# A minibinder against an Fe-S metabolism associated domain

A methionine stands out on the surface of this Fe-S metabolism associated domain-containing protein, on a helix just beyond a short valine-proline loop. With that loop and a second methionine on the preceding helix, it forms a nonpolar patch bordered by polar and charged side chains.

Target sequence: MTAPAAPLPEKLQNIVGMFKTVPKAMRLQALLEYSRKLPPLPEKYAEHPEFLKPVPECTSPFFLVTEQDDAGRVNLHFKVPEDAPTVRGYAGILHEALSGETPETILNVPDNFYMDMGLTELITPMRLRGMGAILMRLKRDVAGAEG

Starting binder: DENAPMTPEQIEAFAVLMFGEEVKEFIREFLKELSPEELREFKKFLLKKAKEKQKEISEMSYEERRKLLRKIVKEFLEEYKKKKNQ

Computed backbone of the complex, before any changes:
């Protein structure tokens, strides 16, 4: 049950640690603040809806685009509906912590890291399942499984 | 666990998230000046004030939030200095 976790990237580790220690009453608000911070899609993707591939496990139309820059760093771009603010907040966390990181760093994030953020009593099981699916989709994209 | 310590980096992450990116340099420099005991006490004070004003903060502009954080820091220092003068 308590296997040693791979070290999280520094930014992600700080975010997870913060969520674990703030009062429960503030955790949803913290998640919603990450929702507000999520950048909009760059125009090149907003004008090309064919790039918007859904994550089918999400009940809301959730879209993720990844790209590598010239340095081999992965840039993350999300489109998440305004009416799904908890899932949108999770995308904001992934963007804050992982955009600009290497493929290796992203692939080494433990698959269930979000389960340690103290959110299980605040959000539905469906939303938790969606969080897992989003991470798995991100990893598939980074590994090149979708080409 | 609300009673677990937070690192200065985690406190900074919380402050920036709740009060806006423009507080980052201010809060980072402030936290560097604190002893471990002062850091623990400031964390408790900050979380208490943020929880008490949670609804108001959600409705504030980031300019208002920045001013609120500066007020919280000032109040902490004033209250902490009173304890040390005893």
């Amino acid at each position: 049950m308590t296997a040693p976790a791979a070290p999280l990237p520094e930014k992600l580790q700080n975010i997870v640690g913060m969520f674990k220690t703030v009062p429960k009453a503030m955790r949803l608000q913290a998640l919603l603040e990450y929702s507000r911070k999520l950048p909009p899609l760059p125009e090149k993707y907003a004008e090309h809806p064919e790039f918007l591939k859904p994550v089918p496990e999400c009940t809301s139309p959730f879209f993720l685009v990844t790209e590598q820059d010239d340095a081999g760093r992965v840039n993350l771009h999300f489109k998440v509906p305004e009416d799904a603010p908890t899932v949108r907040g999770y995308a904001g966390i992934l963007h804050e912590a992982l955009s600009g990181e290497t493929p290796e760093t992203i692939l080494n994030v433990p698959d269930n890291f979000y389960m340690d953020m103290g959110l299980t009593e605040l959000i539905t099981p469906m939303r938790l399942r969606g969080m897992g699916a989003i991470l798995m989709r991100l990893k598939r994209d980074v590994a090149g499984a979708e080409g | 666990d609300e009673n677990a310590p937070m690192t200065p980096e985690q406190i900074e992450a919380f402050a920036v998230l709740m009060f806006g990116e423009e507080v980052k340099e201010f809060i980072r420099e402030f936290l560097k000046e604190l002893s471990p005991e002062e850091l623990r006490e400031f964390k408790k004070f900050l979380l208490k004030k943020a929880k008490e004003k949670q609804k108001e903060i959600s409705e504030m502009s980031y300019e208002e939030r920045r001013k609120l954080l500066r007020k919280i820091v000032k109040e902490f220092l004033e209250e902490y200095k009173k304890k040390k003068n005893q």

Every structure and outcome here is computed, and none comes from an assay. Substitutions are always in the 86-residue binder, and target residues are labeled as such. Each mutant is made from the working design, the best so far, and compared with it.

At the start, the binder's N-terminal loop runs along target K20 to P23. Helix 1 lays F14 and L17 across both target helices, helix 3 covers target V22, P23 and M26, and R65 on helix 4 pairs with target E33.

## The N-terminal loop and the methionine patch

With E2I+M18V, predicted affinity falls sharply. E2 lies against target P23 and binder M18 against target Q29, and neither replacement keeps a steady contact. A4 gains target T21, but M6, Q10 and L47 each lose a partner. Valine may be too short to reach across from position 18, though this pair cannot separate the two effects.

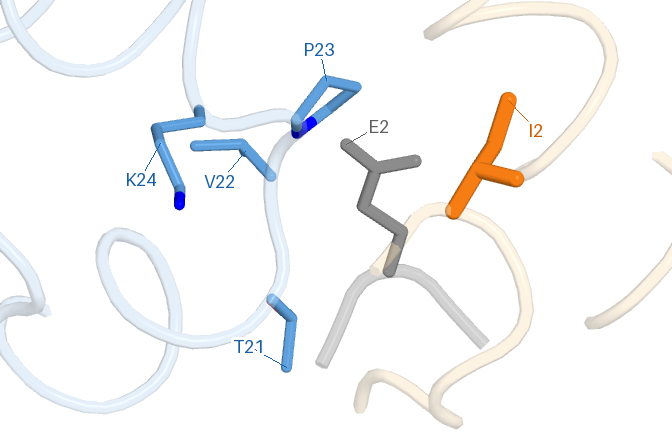
E2I near target T21, V22, P23 and K24, with the old side chain in gray, the new one in orange and target residues in blue. Throughout, dashed lines are the polar contacts of just the one model drawn; a bond that most other predictions lack is treated as absent in the text.

F14P+L47M is much less likely to bind, by the model. On helix 1, F14 spans target M18, V22 and M26, whereas proline only grazes target M18. M47 moves from target V22 and P23 to T21, and the whole pose shifts. Proline both removes a broad ring and tends to disrupt helices, which plausibly contributes.

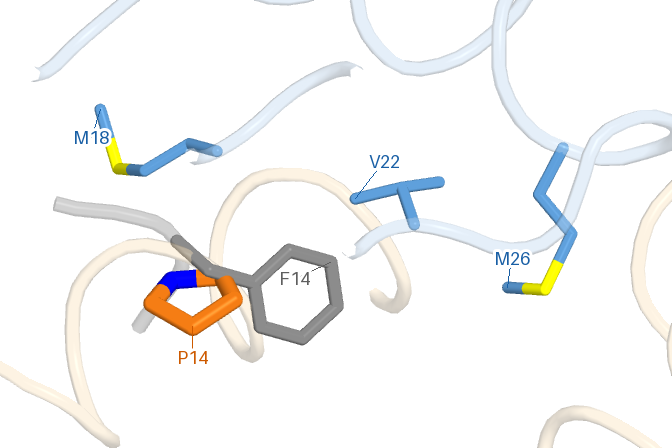
F14P beside target M18, V22 and M26.

A4R+R65M is computed to be strongly unfavorable. A4 only brushes target T21, while R65 forms a salt bridge with target E33 that uncharged methionine cannot make. The model finds no convincing placement for this mutant, so there are no new contacts to interpret.

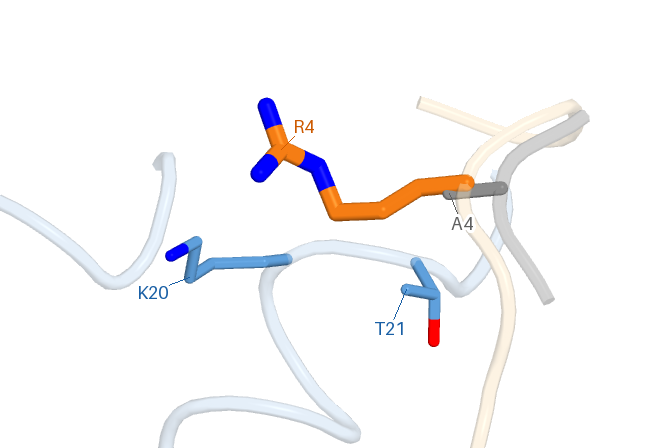
A4R beside target K20 and T21.

Predicted affinity is lower for E9F+Q54F. Position 9 stays at the fringe of target N14. On helix 3, Q54 hydrogen-bonds to target Q29 and the backbone of target A25, and rests on target M26 and Q29. Phenylalanine keeps only the packing on Q29, perhaps because a rigid ring fits poorly here.

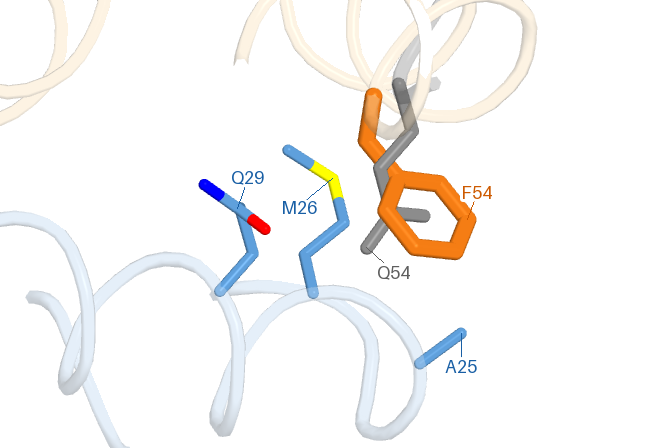
Q54F beside target A25, M26 and Q29.

## Helix 1 and the surface around target Y34

L17D+L47Y+Q54M is predicted to be very harmful, and no reliable pose emerges. L17 normally sits on target A30, E33 and Y34. Aspartate would bring a negative charge next to target E33 and replace nonpolar packing, a likely cost, although both helix 3 changes also alter contact residues.

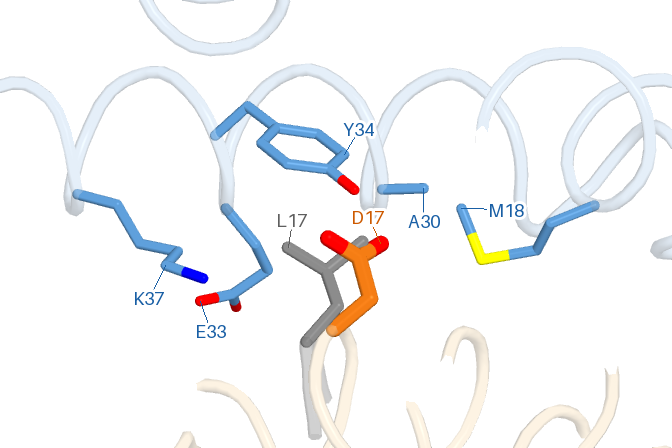
L17D, with the mutant laid onto the earlier pose, near target A30, E33, Y34 and K37.

For D1S+M6Q+L17A, predicted affinity drops steeply, and the binder's position is again uncertain. D1 bonds to target K20 through its backbone, which serine could also do. The likelier costs are polar glutamine where M6 covers target M18 and T21, and the space alanine would leave at 17.

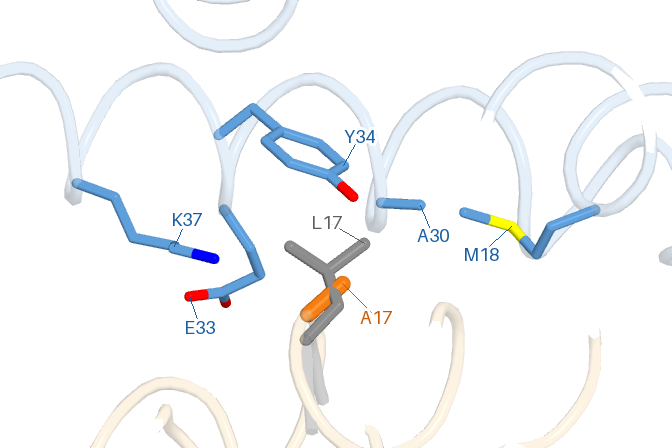
L17A near target A30, E33, Y34 and K37.

The model makes M6F+E21D+R65K far less likely to bind and cannot place it with confidence. The changes look conservative, yet phenylalanine is stiffer than methionine, aspartate shortens a helix 2 residue that just reaches target K37, and lysine lacks arginine's broad hydrogen-bonding head for target E33. Which matters most is unresolved.

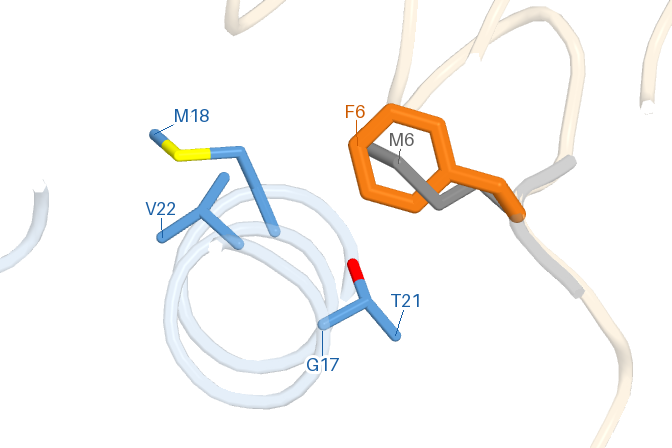
M6F near target G17, M18, T21 and V22.

T7S+L17Y is computed to be highly unfavorable, with no dependable pose. T7 has only a glancing contact with target N14, so suspicion falls on tyrosine, which may be too bulky for leucine's place against target A30, E33 and Y34.

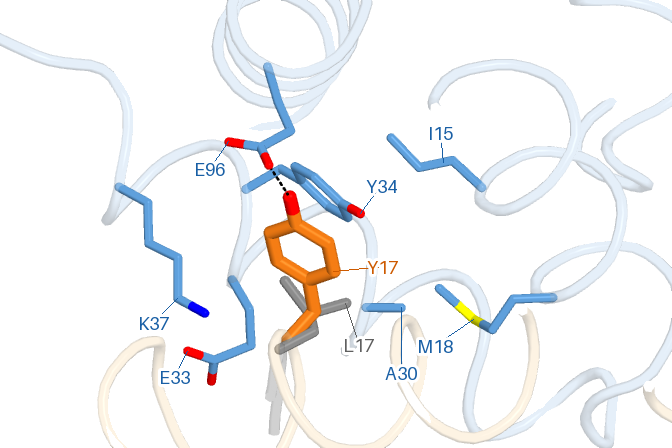
L17Y near target M18, A30, E33, Y34 and K37.

Predicted affinity is far lower for F14Y+L17Y+K51W, which also lacks a trustworthy placement. It repeats tyrosine at 17, adds a hydroxyl to the ring on the nonpolar patch, and puts tryptophan where K51 lies along target P23 and M26. Crowding is a reasonable guess.

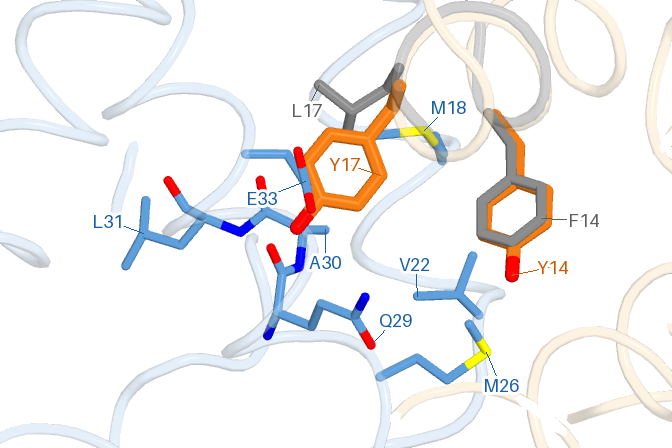
L17Y and F14Y, with the mutant laid onto the earlier pose, near target M18, V22, M26, A30 and E33.

F14V+A50Y+Q54V is predicted to do severe harm, and the model settles on no pose. All three positions touch target M26. Valine shortens the side chains at 14 and 54 while tyrosine greatly enlarges position 50, probably spoiling the fit around that methionine.

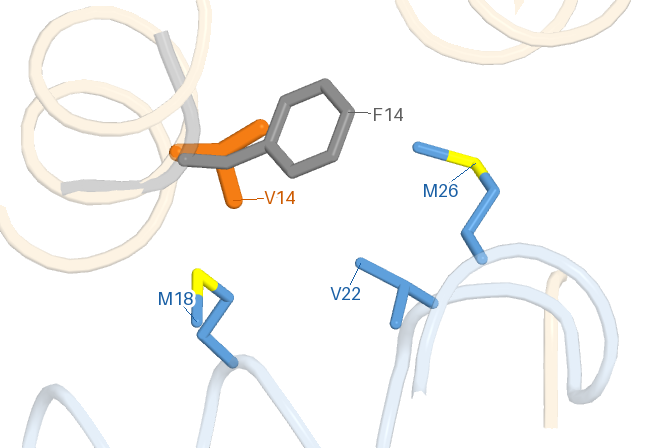
F14V beside target M18, V22 and M26.

## The margins and the faces of helices 1 and 3

With A4H+E21W, predicted affinity falls a long way. Histidine skims target T21 just as alanine does, and tryptophan gives up the faint contact of E21 with target K37. These small differences do not explain so large a drop.

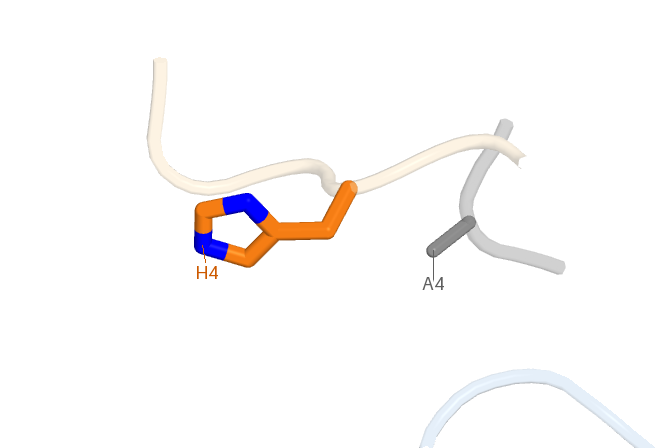
A4H, with the old binder laid onto the new pose and no target residue close enough to be drawn.

A13Y+F14Y+R65N is much less likely to bind, by the model. Y13 makes new contacts with target K11, N14 and I15, and Y14 keeps the partners of F14. However, N65 loses the salt bridge to target E33, and A50 and K51 come off target M26, though L47 gains it. The added surface apparently does not offset the other changes.

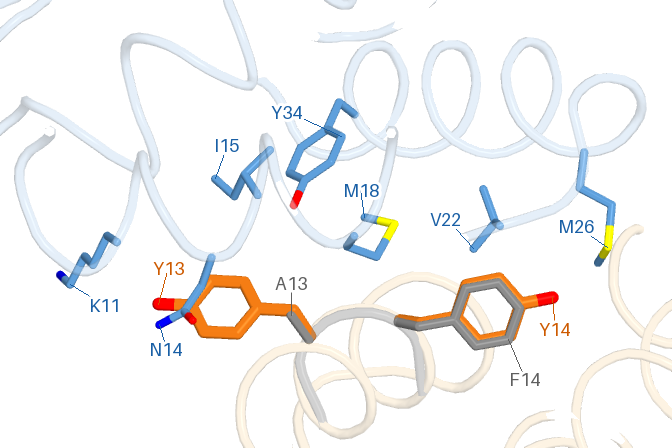
F14Y and A13Y near target K11, N14, I15, M18, V22 and M26.

Predicted affinity rises with L17V+L47F. V17 keeps target E33 and Y34 but releases A30, which binder M18 picks up. F47 holds target V22 and P23 as leucine did, and E21 now forms a salt bridge with target K37. A compact but still nonpolar residue at 17 may let helix 1 settle, while the ring may cover the target loop more fully. Neither is tested alone, and both enter the working design.

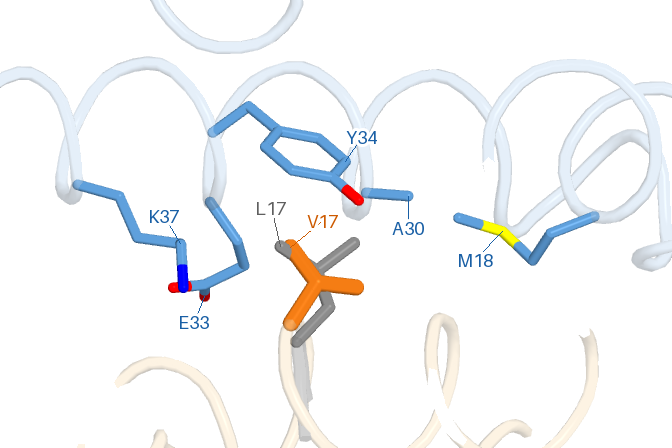
L17V near target M18, A30, E33, Y34 and K37.

D1N+A13V+Q54L is predicted to be helpful. N1 preserves the backbone hydrogen bond to target K20. V13 packs against target I15 and M18, where alanine made only glancing contacts. L54 gives up the hydrogen bond to target A25 but rests on target M26 as well as Q29, and F47 also reaches target M26. Fuller nonpolar cover of both methionines is a plausible reason, and all three substitutions join the working design.

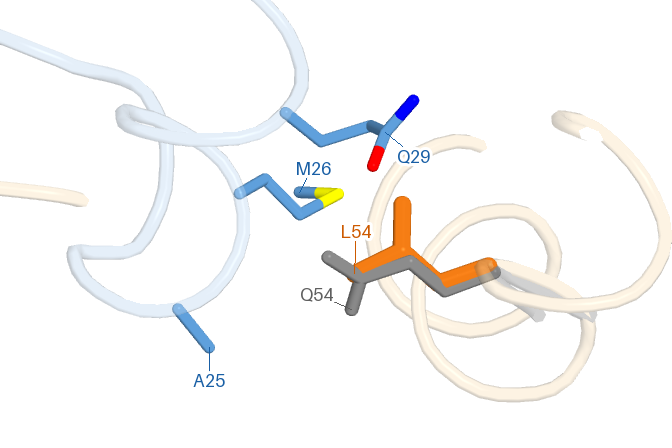
Q54L beside target A25, M26 and Q29.

## The polar rim and the target's valine-proline loop

Q10Y+R65N is computed to be strongly unfavorable. On helix 1, Y10 retains target N14 and G17 and adds target M18. Meanwhile N65 again loses target E33, and the backbone hydrogen bonds from N1 and E2 to target K20 and T21 disappear. Losing polar anchors on both sides of the site may outweigh the extra packing.

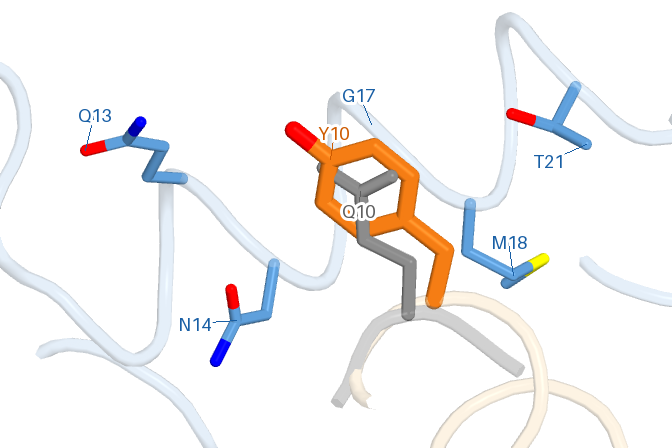
Q10Y near target N14, G17, M18 and T21.

For M6Y+E9Q+M18S, predicted affinity is much lower. Y6 leaves target M18 and T21, S18 leaves target Q29 and A30, and Q9 remains marginal. Q10 gains a hydrogen bond to target T21, but the N-terminal backbone bonds are lost. Both binder methionines seem to supply packing that these replacements cannot.

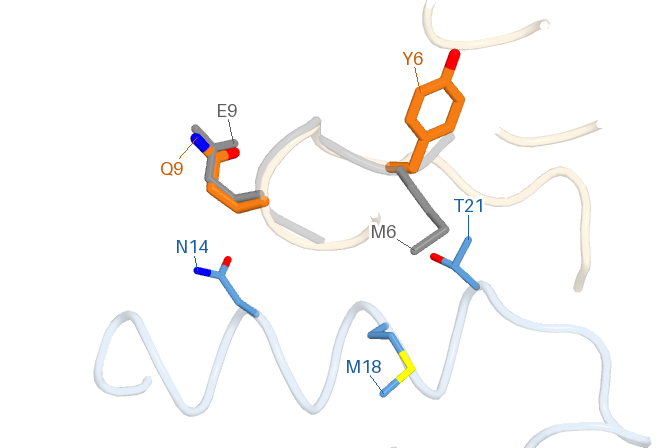
M6Y and E9Q near target N14, M18 and T21.

E2I+M18F is predicted to be harmless, with no clear gain. I2 stays on target P23 but loses the backbone bond to target T21. F18 keeps target Q29 and A30 and adds M26, which F47 gives up. The working design stays as it is. Since E2I is tolerated here, valine at 18 becomes the likelier problem in E2I+M18V, although the backgrounds differ.

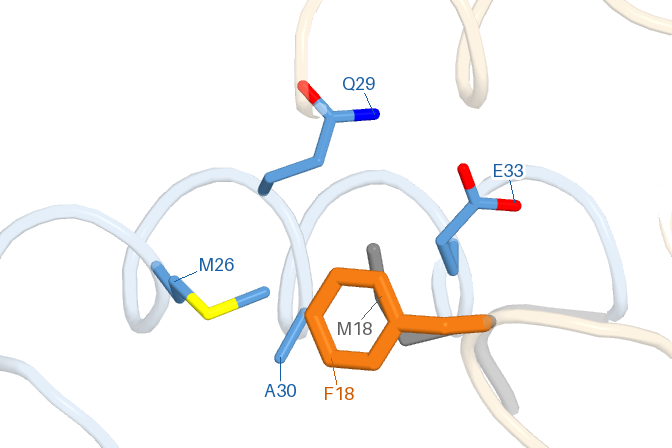
M18F near target M26, Q29, A30 and E33.

With E21K+F47Y+A50M, predicted affinity declines sharply. K21 loses the salt bridge and carries the same charge as target K37. Y47 only skims target V22, P23 and M26, where phenylalanine packs, and M50 gets no firmer hold on target M26 than alanine. The charge reversal and the added hydroxyl are both plausible causes.

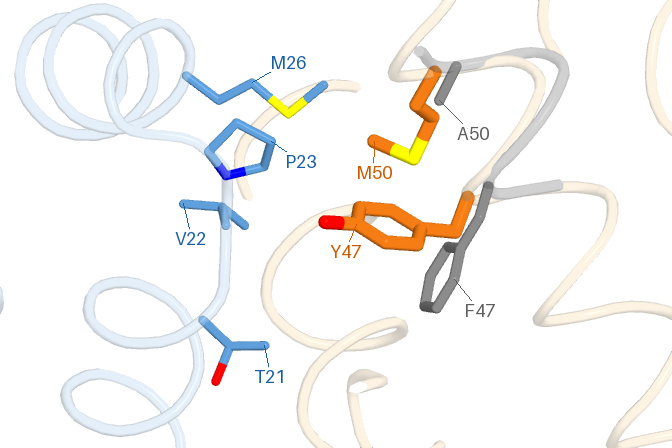
F47Y and A50M, with the old binder laid onto the new pose, near target T21, V22, P23 and M26.

F14D+K43L+F47M is predicted to be very harmful, leaving no credible pose. K43 hardly meets target T21, but the other two changes remove both rings from target V22 and M26. Aspartate would also put a charge on the nonpolar patch, which is probably costly.

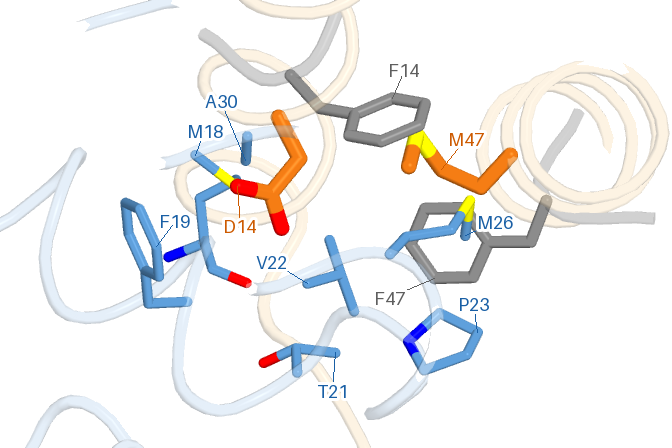
F14D and F47M, with the mutant laid onto the earlier pose, near target M18, V22, P23 and M26.

## What this target asks of a binder

The best design overall carries D1N+A13V+L17V+L47F+Q54L. Its predicted affinity is higher than that of the starting binder, and its interface is modelled with confidence.

Final binder: NENAPMTPEQIEVFAVVMFGEEVKEFIREFLKELSPEELREFKKFLFKKAKEKLKEISEMSYEERRKLLRKIVKEFLEEYKKKKNQ

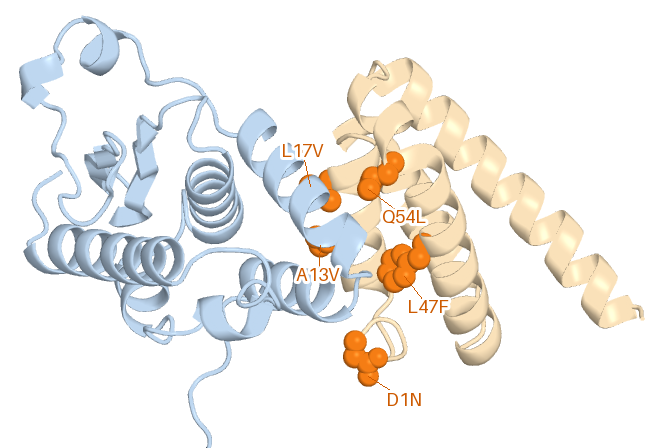
The final complex, with the target in pale blue, the binder in pale orange and side chains that differ from the start as orange spheres.

Because substitutions always come in groups, preferences at single positions remain inferences. The predictions favor nonpolar cover over target M18, V22, P23 and M26: phenylalanine at binder positions 14 and 47, methionine at 6, valine at 13 and leucine at 54. Position 17 suits a modest branched side chain, such as valine, against target E33 and Y34. Position 18 appears to need a long or large nonpolar one, methionine or phenylalanine, to reach target Q29 and A30.

Around that center, the predictions favor complementary charges, with binder R65 facing target E33 and binder E21 facing target K37. They also favor an N-terminal loop whose backbone pairs with target K20.

They argue against replacing F14, R65 or E21, putting tyrosine, alanine or aspartate at 17, shortening position 18, or using tyrosine or methionine at 47. Extra bulk alone is a poor guide, since mutants with tyrosine at 10 or 13 gain contacts yet have much lower predicted affinity.